Tuning a Minibinder Against a Bacillus Group-Specific Protein

The starting design is a helical minibinder of 65 residues that has no reliable modelled position on its target, a group-specific protein from Bacillus. All structures and binding effects here are computed rather than measured.

Target sequence: MKVQRIQEKIDKLYYWDAWVTKLACDYFGDEVILIFKDGDDDVTLQFSGCYKIDFKHSMGYVKEKPIKTFTHEQLPYFLHDIEIGEIEKEGLKLYTCKIIMPPMNLEIWCKDIKIER

Starting design: MKREEFLELIEFVLREIKSFEGELKARARIRAFYAKYGKDREKNFEMSKALFKGKPVEELLKFLN

The two are predicted to dock like this:
């Protein structure tokens, strides 16, 4: 039930094709922050108590310059899907969050997910 | 006519989402379709997710209603 409620809150952000402006890990990966645009607003997804962080990054083309030099309009990283699930590992219940934002796919297992805008 | 255009969109997206470059083209095509036909943010969101997950065509056609 809690997983469904979190998924519904995320879906109501209408995040499809939103520009991701930041993905960061703090505290050696215990926390992950993802920030994306909704018009002029920033939306933050904060994942805390992380037990798994799996970031797959694969550029499908030759880039002529470092990504850090791209303007906001030149960046690919757009949200396609965010799927919230639940897993139990050794008696511990965790949220799973799978995110598709090409050229990246993410999977995060964590204790808590916060949505801030 | 809208049905035929939507079927063309479905075919294009399902073919193109198999690669990174194709996904970029599919996104652009979907945005163009919404600019022409869509004002319902929630419907457009659900339809885009279904398209990118490769749902069966019969499920996708339910969005025409």
């Amino acid at each position: 039930m809690k997983v469904q409620r979190i998924q519904e809150k995320i879906d109501k952000l209408y995040y499809w094709d939103a520009w991701v402006t930041k993905l960061a890990c703090d505290y050696f990966g215990d926390e992950v922050i993802l920030i994306f645009k909704d018009g002029d607003d920033d939306v933050t997804l904060q994942f805390s108590g992380c037990y798994k962080i799996d970031f797959k990054h694969s550029m499908g083309y030759v880039k002529e310059k470092p990504i850090k030099t791209f303007t906001h309009e030149q960046l690919p990283y757009f949200l396609h899907d965010i799927e919230i699930g639940e897993i139990e590992k050794e008696g511990l219940k965790l949220y799973t969050c799978k995110i598709i934002m090409p050229p990246m796919n993410l999977e995060i297992w964590c204790k808590d997910i916060k949505i801030e805008r | 006519m809208k049905r035929e255009e939507f079927l063309e969109l479905i075919e294009f997206v399902l073919r193109e989402i198999k690669s990174f470059e194709g996904e970029l083209k599919a996104r652009a095509r979907i945005r163009a379709f919404y600019a022409k036909y869509g004002k319902d943010r929630e419907k457009n969101f659900e339809m885009s997710k279904a398209l990118f997950k490769g749902k069966p065509v019969e499920e996708l056609l339910k969005f025409l209603n």

Each trial makes substitutions in the working design, the best binder so far, and is judged against it.

Trial 1. Rate E23Q with K53R for predicted binding: helps, hurts, or neutral?

Prediction: Helps, and this becomes the working design. The binder now takes a definite position, with its Gln23 on helix 2 against target Pro102. Binder Arg53 on helix 3 lies against target Asp81 and Glu83, forming a salt bridge to Asp81 and a hydrogen bond to the Ile82 backbone. Arginine suits this acidic strand, but the gain belongs to the pair.

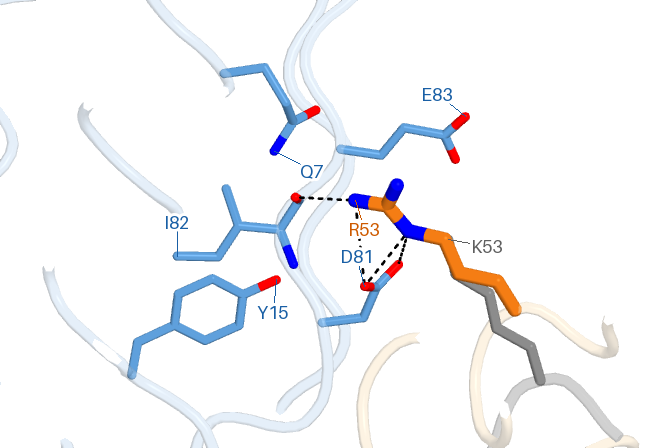
K53R near target Asp81, Ile82 and Glu83, with the old side chain gray, the new one orange and target residues blue. Here and below, any dashes link polar atoms that lie close in one sampled model; a bond that most other predictions lack is treated as absent in the text.

Trial 2. In brief, what is the expected effect of Y34R with R53K on binding?

Prediction: Essentially none, so the working design stays. On helix 2, binder Arg34 rests on target Trp16 as tyrosine did. Binder Lys53 keeps the salt bridge to target Asp81 but gives up arginine's other contacts. Elsewhere, binder Arg31 and Lys49 gain contacts while Phe20 loses some, and these shifts may balance out.

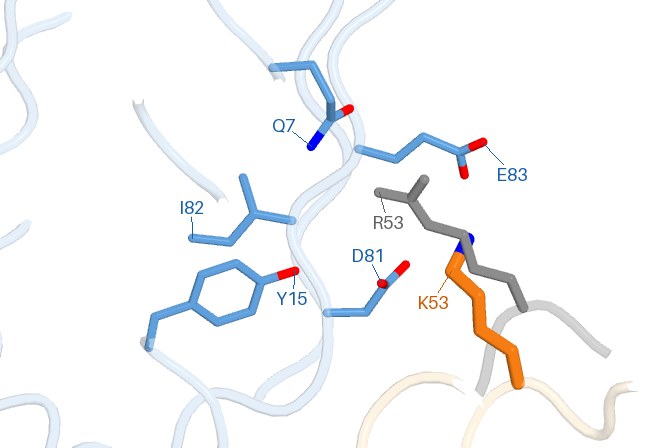
R53K beside target Asp81, Ile82 and Glu83.

Trial 3. Before F52Y goes on the order sheet, is it predicted to hurt binding?

Prediction: No, it helps greatly and is carried forward. Binder Phe52 on helix 3 touched target Trp16 and His80. Tyrosine lies against target His80, Asp81 and Ile100 and hydrogen-bonds to His80, so its added hydroxyl probably anchors the ring on this partly polar surface. Binder Phe20 and Gln23 also gain packing, while Arg53 loses some against target Asp81.

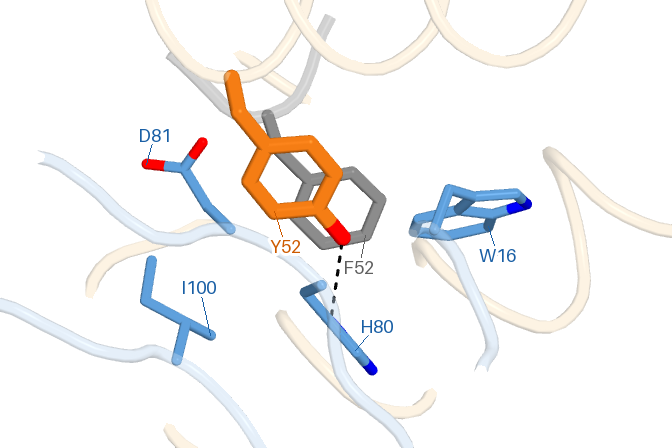
F52Y among target Trp16, His80, Asp81 and Ile100.

Trial 4. True or false: F20P, R27F and Y34F together would boost predicted affinity.

Prediction: True, modelled affinity goes up, and all three helix 2 substitutions are kept. Binder Phe27 gives up arginine's salt bridge to target Asp17, but packs against that residue and Trp16 while retaining Phe78 and His80. A ring plausibly suits such aromatic surroundings. Binder Phe34 stays on target Trp16, and binder Pro20 only grazes target Pro102 and Asn105, where phenylalanine made broad contact. No one substitution can be credited.

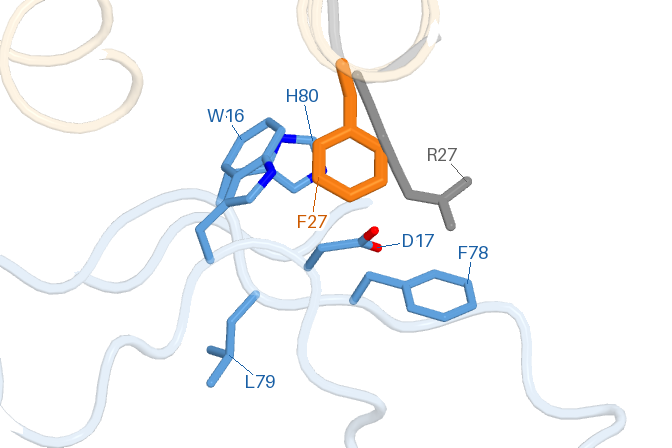
R27F among target Trp16, Asp17, Phe78 and His80.

Trial 5. Describe the predicted binding consequence of F27I, I30V and S48Y.

Prediction: Decline. It is large, and the variant is dropped. Binder Phe27, Ile30 and Ser48 all touched target Trp16, and the model can no longer place the binder reliably. Shrinking two side chains on helix 2 while enlarging one on helix 3 may spoil the fit around the tryptophan.

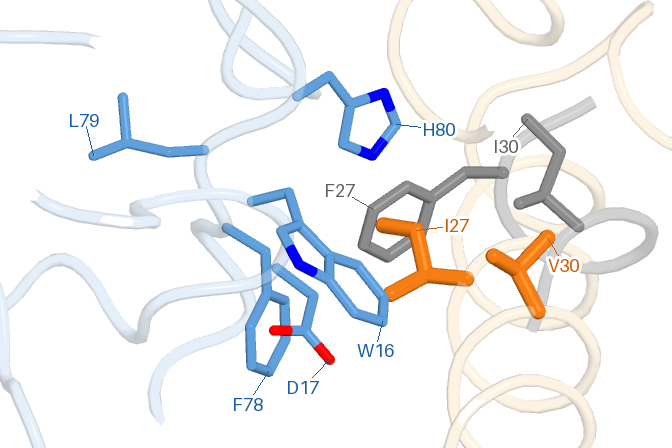
F27I and I30V near target Trp16, Phe78 and His80.

Trial 6. In the model, is Q23Y with R53E helpful, harmful, or neutral?

Prediction: Very harmful, so neither is kept. Binder Gln23 touched target Ile100 and hydrogen-bonded to Asn105, while binder Arg53 paired with target Asp81. The variant has no dependable pose. Glutamate would likely be repelled by target Asp81 and Glu83, though the bulky tyrosine may also contribute.

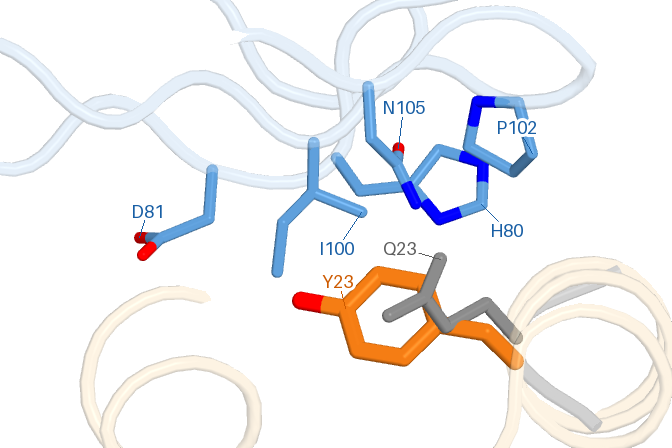
Q23Y, overlaid on the earlier design's pose, near target Ile100, Pro102 and Asn105.

Trial 7. A short answer, please: how are I30M and F45M together expected to affect binding?

Prediction: They are expected to diminish it sharply, and are set aside. Binder Ile30 touched target Trp16, and binder Phe45 on helix 3 nestled against target Asp11, Tyr14, Tyr15 and Trp16. The binder's placement now becomes uncertain. Methionine is hydrophobic too, but its flexible chain may poorly replace a branched side chain or a flat ring.

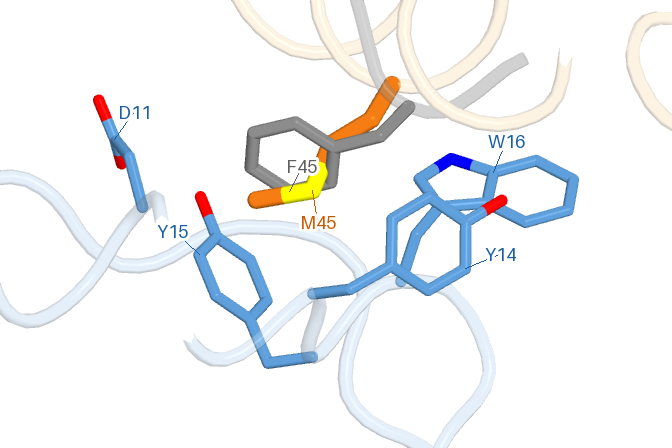
F45M beside target Asp11, Tyr14, Tyr15 and Trp16.

Trial 8. Before ordering L24E, F27L and F45L together, should we expect them to hurt binding?

Prediction: Yes, predicted binding suffers badly, and the working design stands. Binder Leu24 on helix 2 rested on target Pro102, and both phenylalanines met aromatic target residues, including Trp16. No clear binding arrangement survives. Losing two rings and putting a charge at a nonpolar contact are both plausible causes.

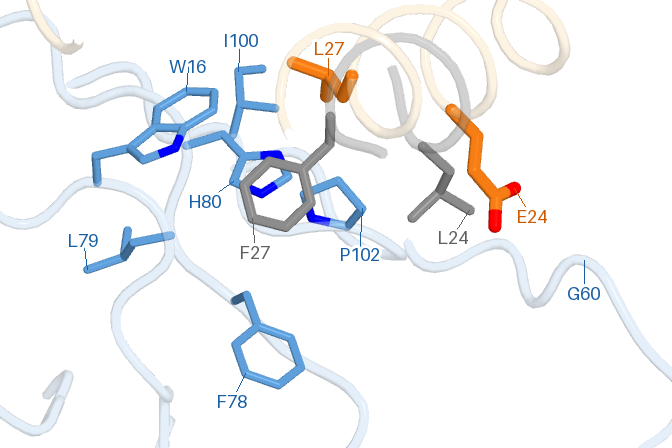
F27L and L24E near target Trp16, Phe78, His80 and Pro102.

Trial 9. True or false: combining Q23S, F45Y and R53H would raise computed affinity.

Prediction: False; computed affinity falls steeply, and none is kept. The model finds no convincing pose. Serine may be too short to reach target Asn105 as glutamine did, and mostly uncharged histidine is a poorer partner than arginine for target Asp81. Binder Tyr45 also adds a hydroxyl that the patch around target Tyr15 may not accommodate.

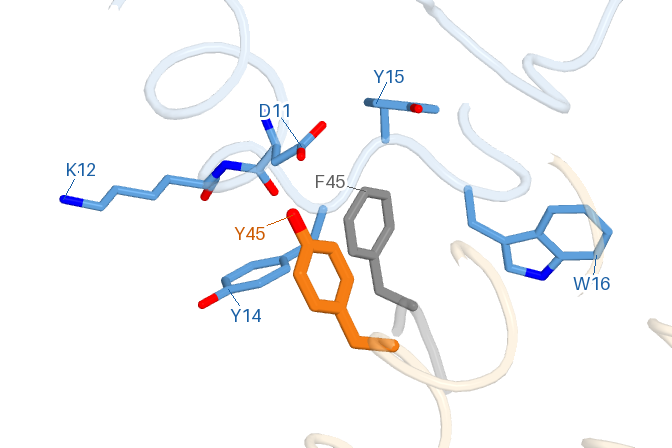
F45Y, overlaid on the earlier design's pose, near target Asp11, Tyr14, Tyr15 and Trp16.

Trial 10. What verdict describes the modelled effect of F27H with R31Y on binding?

Prediction: Decline. The loss is large and the pair is discarded. Binder His27 keeps target Trp16 and His80 and hydrogen-bonds to Asp17, but loses Phe78. On helix 2, binder Tyr31 leans on target Trp16 in place of arginine's salt bridge to Asp17. The new contacts apparently cannot repay the lost charge pair and hydrophobic packing.

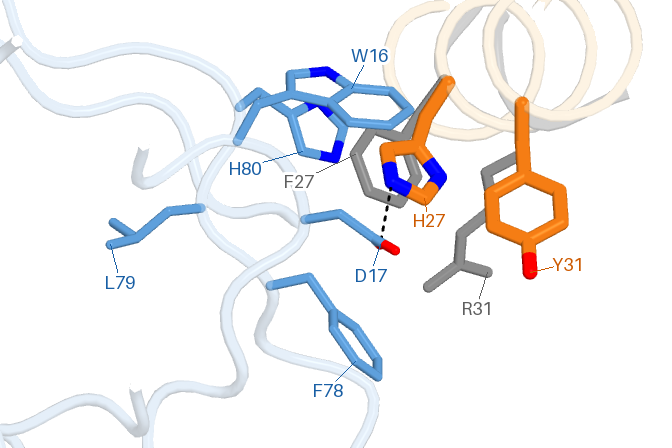
F27H and R31Y near target Trp16, Asp17, Phe78 and His80.

Trial 11. Rate Y52L for predicted binding: helps, hurts, or neutral?

Prediction: Hurts severely, so tyrosine stays. In the working design, binder Tyr52 touches target Trp16, His80, Asp81 and Ile100 and hydrogen-bonds to His80. Leucine reaches only Trp16, and binder Gln23 also lets go of target Ile100 and Asn105. This lone substitution suggests that hydrophobicity is not enough without tyrosine's reach and hydroxyl.

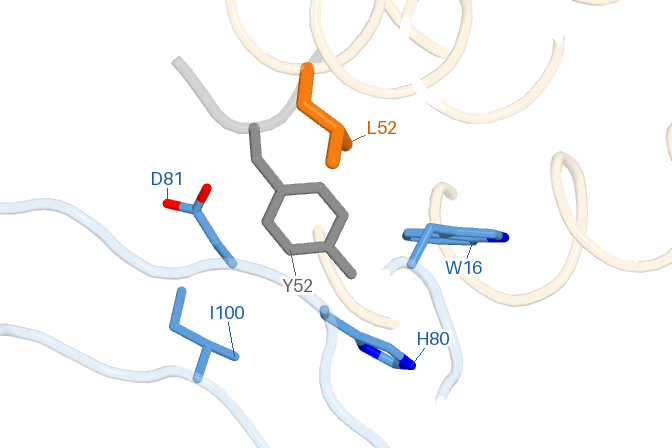
Y52L among target Trp16, His80, Asp81 and Ile100.

Trial 12. Briefly, what effect is E42I expected to have on binding?

Prediction: It is expected to diminish binding greatly, and is not adopted. Binder Glu42 on helix 3 both touches and hydrogen-bonds to target Tyr14. Isoleucine keeps the contact but has no polar group for the bond. That loss is the likely cause, though the contacts show little else to explain so large a drop.

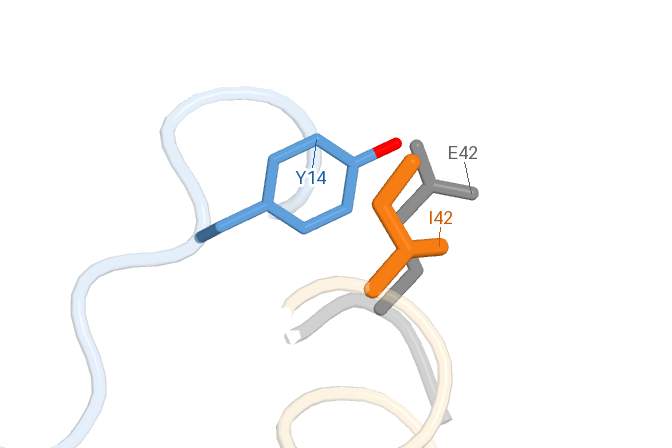
E42I beside target Tyr14.

Trial 13. Before F34W with S48E is ordered, does the model say it hurts binding?

Prediction: Yes, modelled binding suffers heavily, and the pair is dropped. Binder Phe34 and Ser48 both bordered target Trp16, and the variant cannot be positioned with confidence. Larger side chains may crowd that ring, and glutamate could bury a charge beside it.

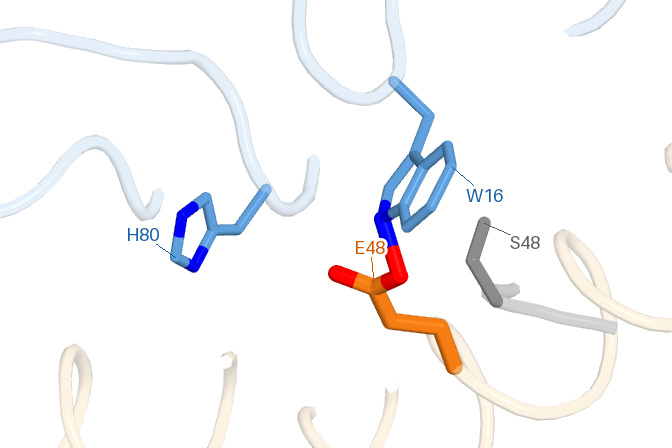
S48E near target Trp16 and His80.

Trial 14. True or false: Q23S with R53H would boost predicted affinity.

Prediction: False; predicted affinity drops sharply, and the working design is unchanged. Binder Ser23 makes no lasting contact where glutamine met target Ile100 and Asn105. Binder His53 merely brushes target Asp81 and Glu83, without arginine's salt bridge or backbone hydrogen bond. Binder Lys49 takes over both interactions, but that seems insufficient to offset the two shorter side chains.

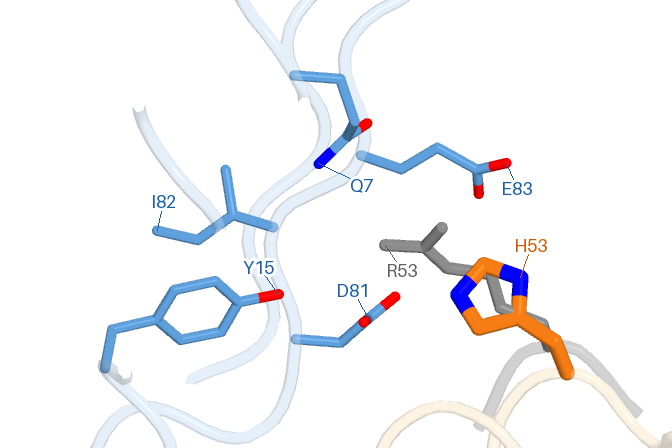
R53H beside target Asp81, Ile82 and Glu83.

Trial 15. Give a verdict on the computed binding consequence of R41N with Y52I.

Prediction: Decline. It is steep, and neither is retained. Binder Arg41 on helix 3 touched target Tyr14, hydrogen-bonded to the Leu13 backbone and formed a salt bridge with Asp38. Short, neutral asparagine holds none of these. Binder Ile52 still touches target His80 and Asp81, but loses Trp16, Ile100 and the hydrogen bond. Either change could account for the fall.

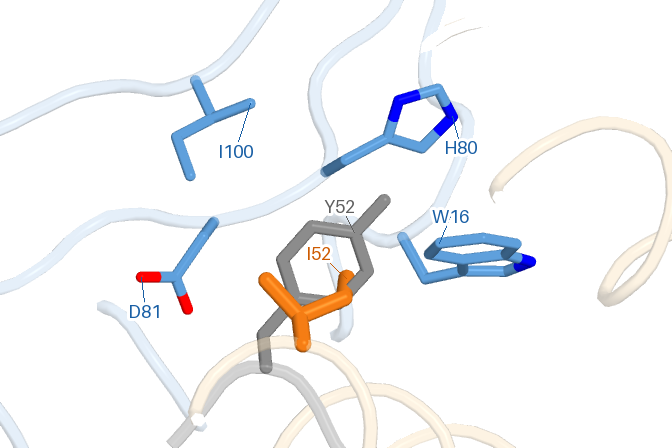
Y52I among target Trp16, His80, Asp81 and Ile100.

Trial 16. How does the model rate Q23D, F45Y and K49R together: helpful, harmful, or neutral?

Prediction: Very harmful, so all are set aside. Binder Lys49 on helix 3 formed a salt bridge with target Asp11, which binder Phe45 also touched, and binder Gln23 bonded to target Asn105. The variant has no trustworthy pose to explain the loss. Arginine preserves the charge, but its bulk, the added hydroxyl or the short, acidic aspartate could each interfere.

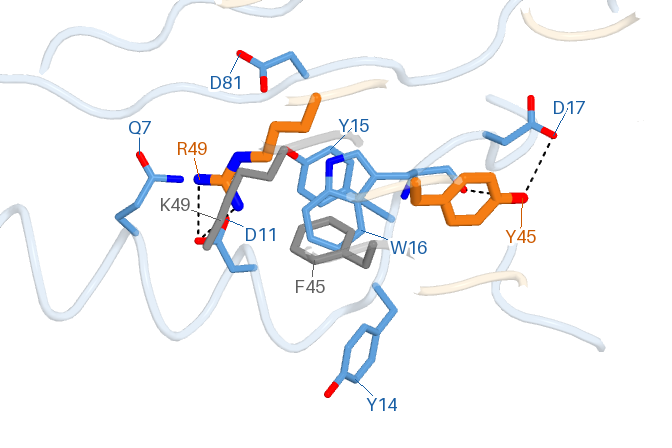
F45Y and K49R near target Asp11, Tyr15, Trp16 and Asp81.

Trial 17. What is the expected effect of L24D with F45Y on binding?

Prediction: Binding is expected to weaken greatly, and the pair is rejected. The model cannot settle where the binder sits. Aspartate brings a charge to where binder Leu24 met target Pro102, and tyrosine may disturb the fit that binder Phe45 had beside target Asp11. Every variant carrying F45Y fares poorly, but none tests it alone.

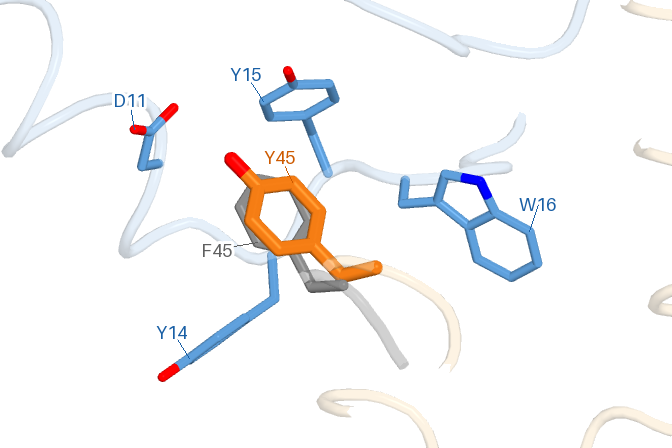
F45Y beside target Asp11, Tyr14, Tyr15 and Trp16.

The best design overall comes from trial 4 and carries F20P, E23Q, R27F, Y34F, F52Y and K53R. It has a confidently modelled interface and is predicted to bind far better than the start.

Final design: MKREEFLELIEFVLREIKSPEGQLKAFARIRAFFAKYGKDREKNFEMSKALYRGKPVEELLKFLN

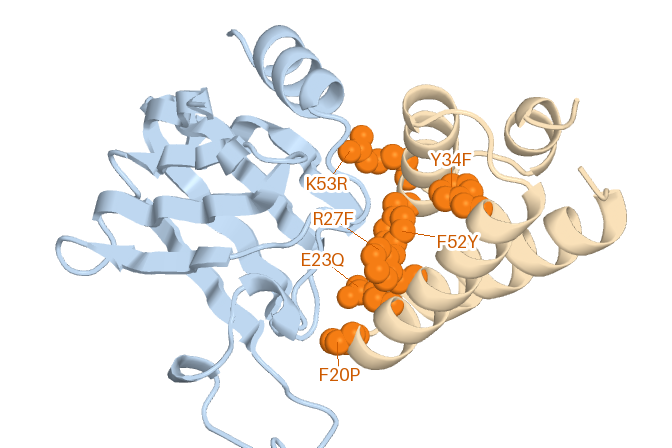
The whole final complex, with the target pale blue, the binder pale orange and side chains that differ from the start as orange spheres.

The predictions favor a binder whose helices 2 and 3 surround target Trp16, using phenylalanines at binder positions 27, 34 and 45, a branched Ile30 and a small Ser48. Binder Leu24 adds a nonpolar contact with target Pro102. The clearest evidence, from single substitutions, supports two side chains that both pack and hydrogen-bond: binder Tyr52 at target His80, and binder Glu42 at target Tyr14.

Around this core, the favored design pairs binder Arg31, Arg41, Lys49 and Arg53 with target Asp17, Asp38, Asp11 and Asp81 respectively, while binder Gln23 reaches target Asn105. Binder positions 34 and 53 show some latitude, since Y34R with R53K is about neutral.

The predictions argue against an aliphatic residue at binder position 42 or 52. Less certainly, because these substitutions come in groups, they also disfavor replacing Phe27 or Phe45, crowding target Trp16, removing the binder's positive charges at the interface, and placing acidic side chains at binder positions 23, 24, 48 or 53.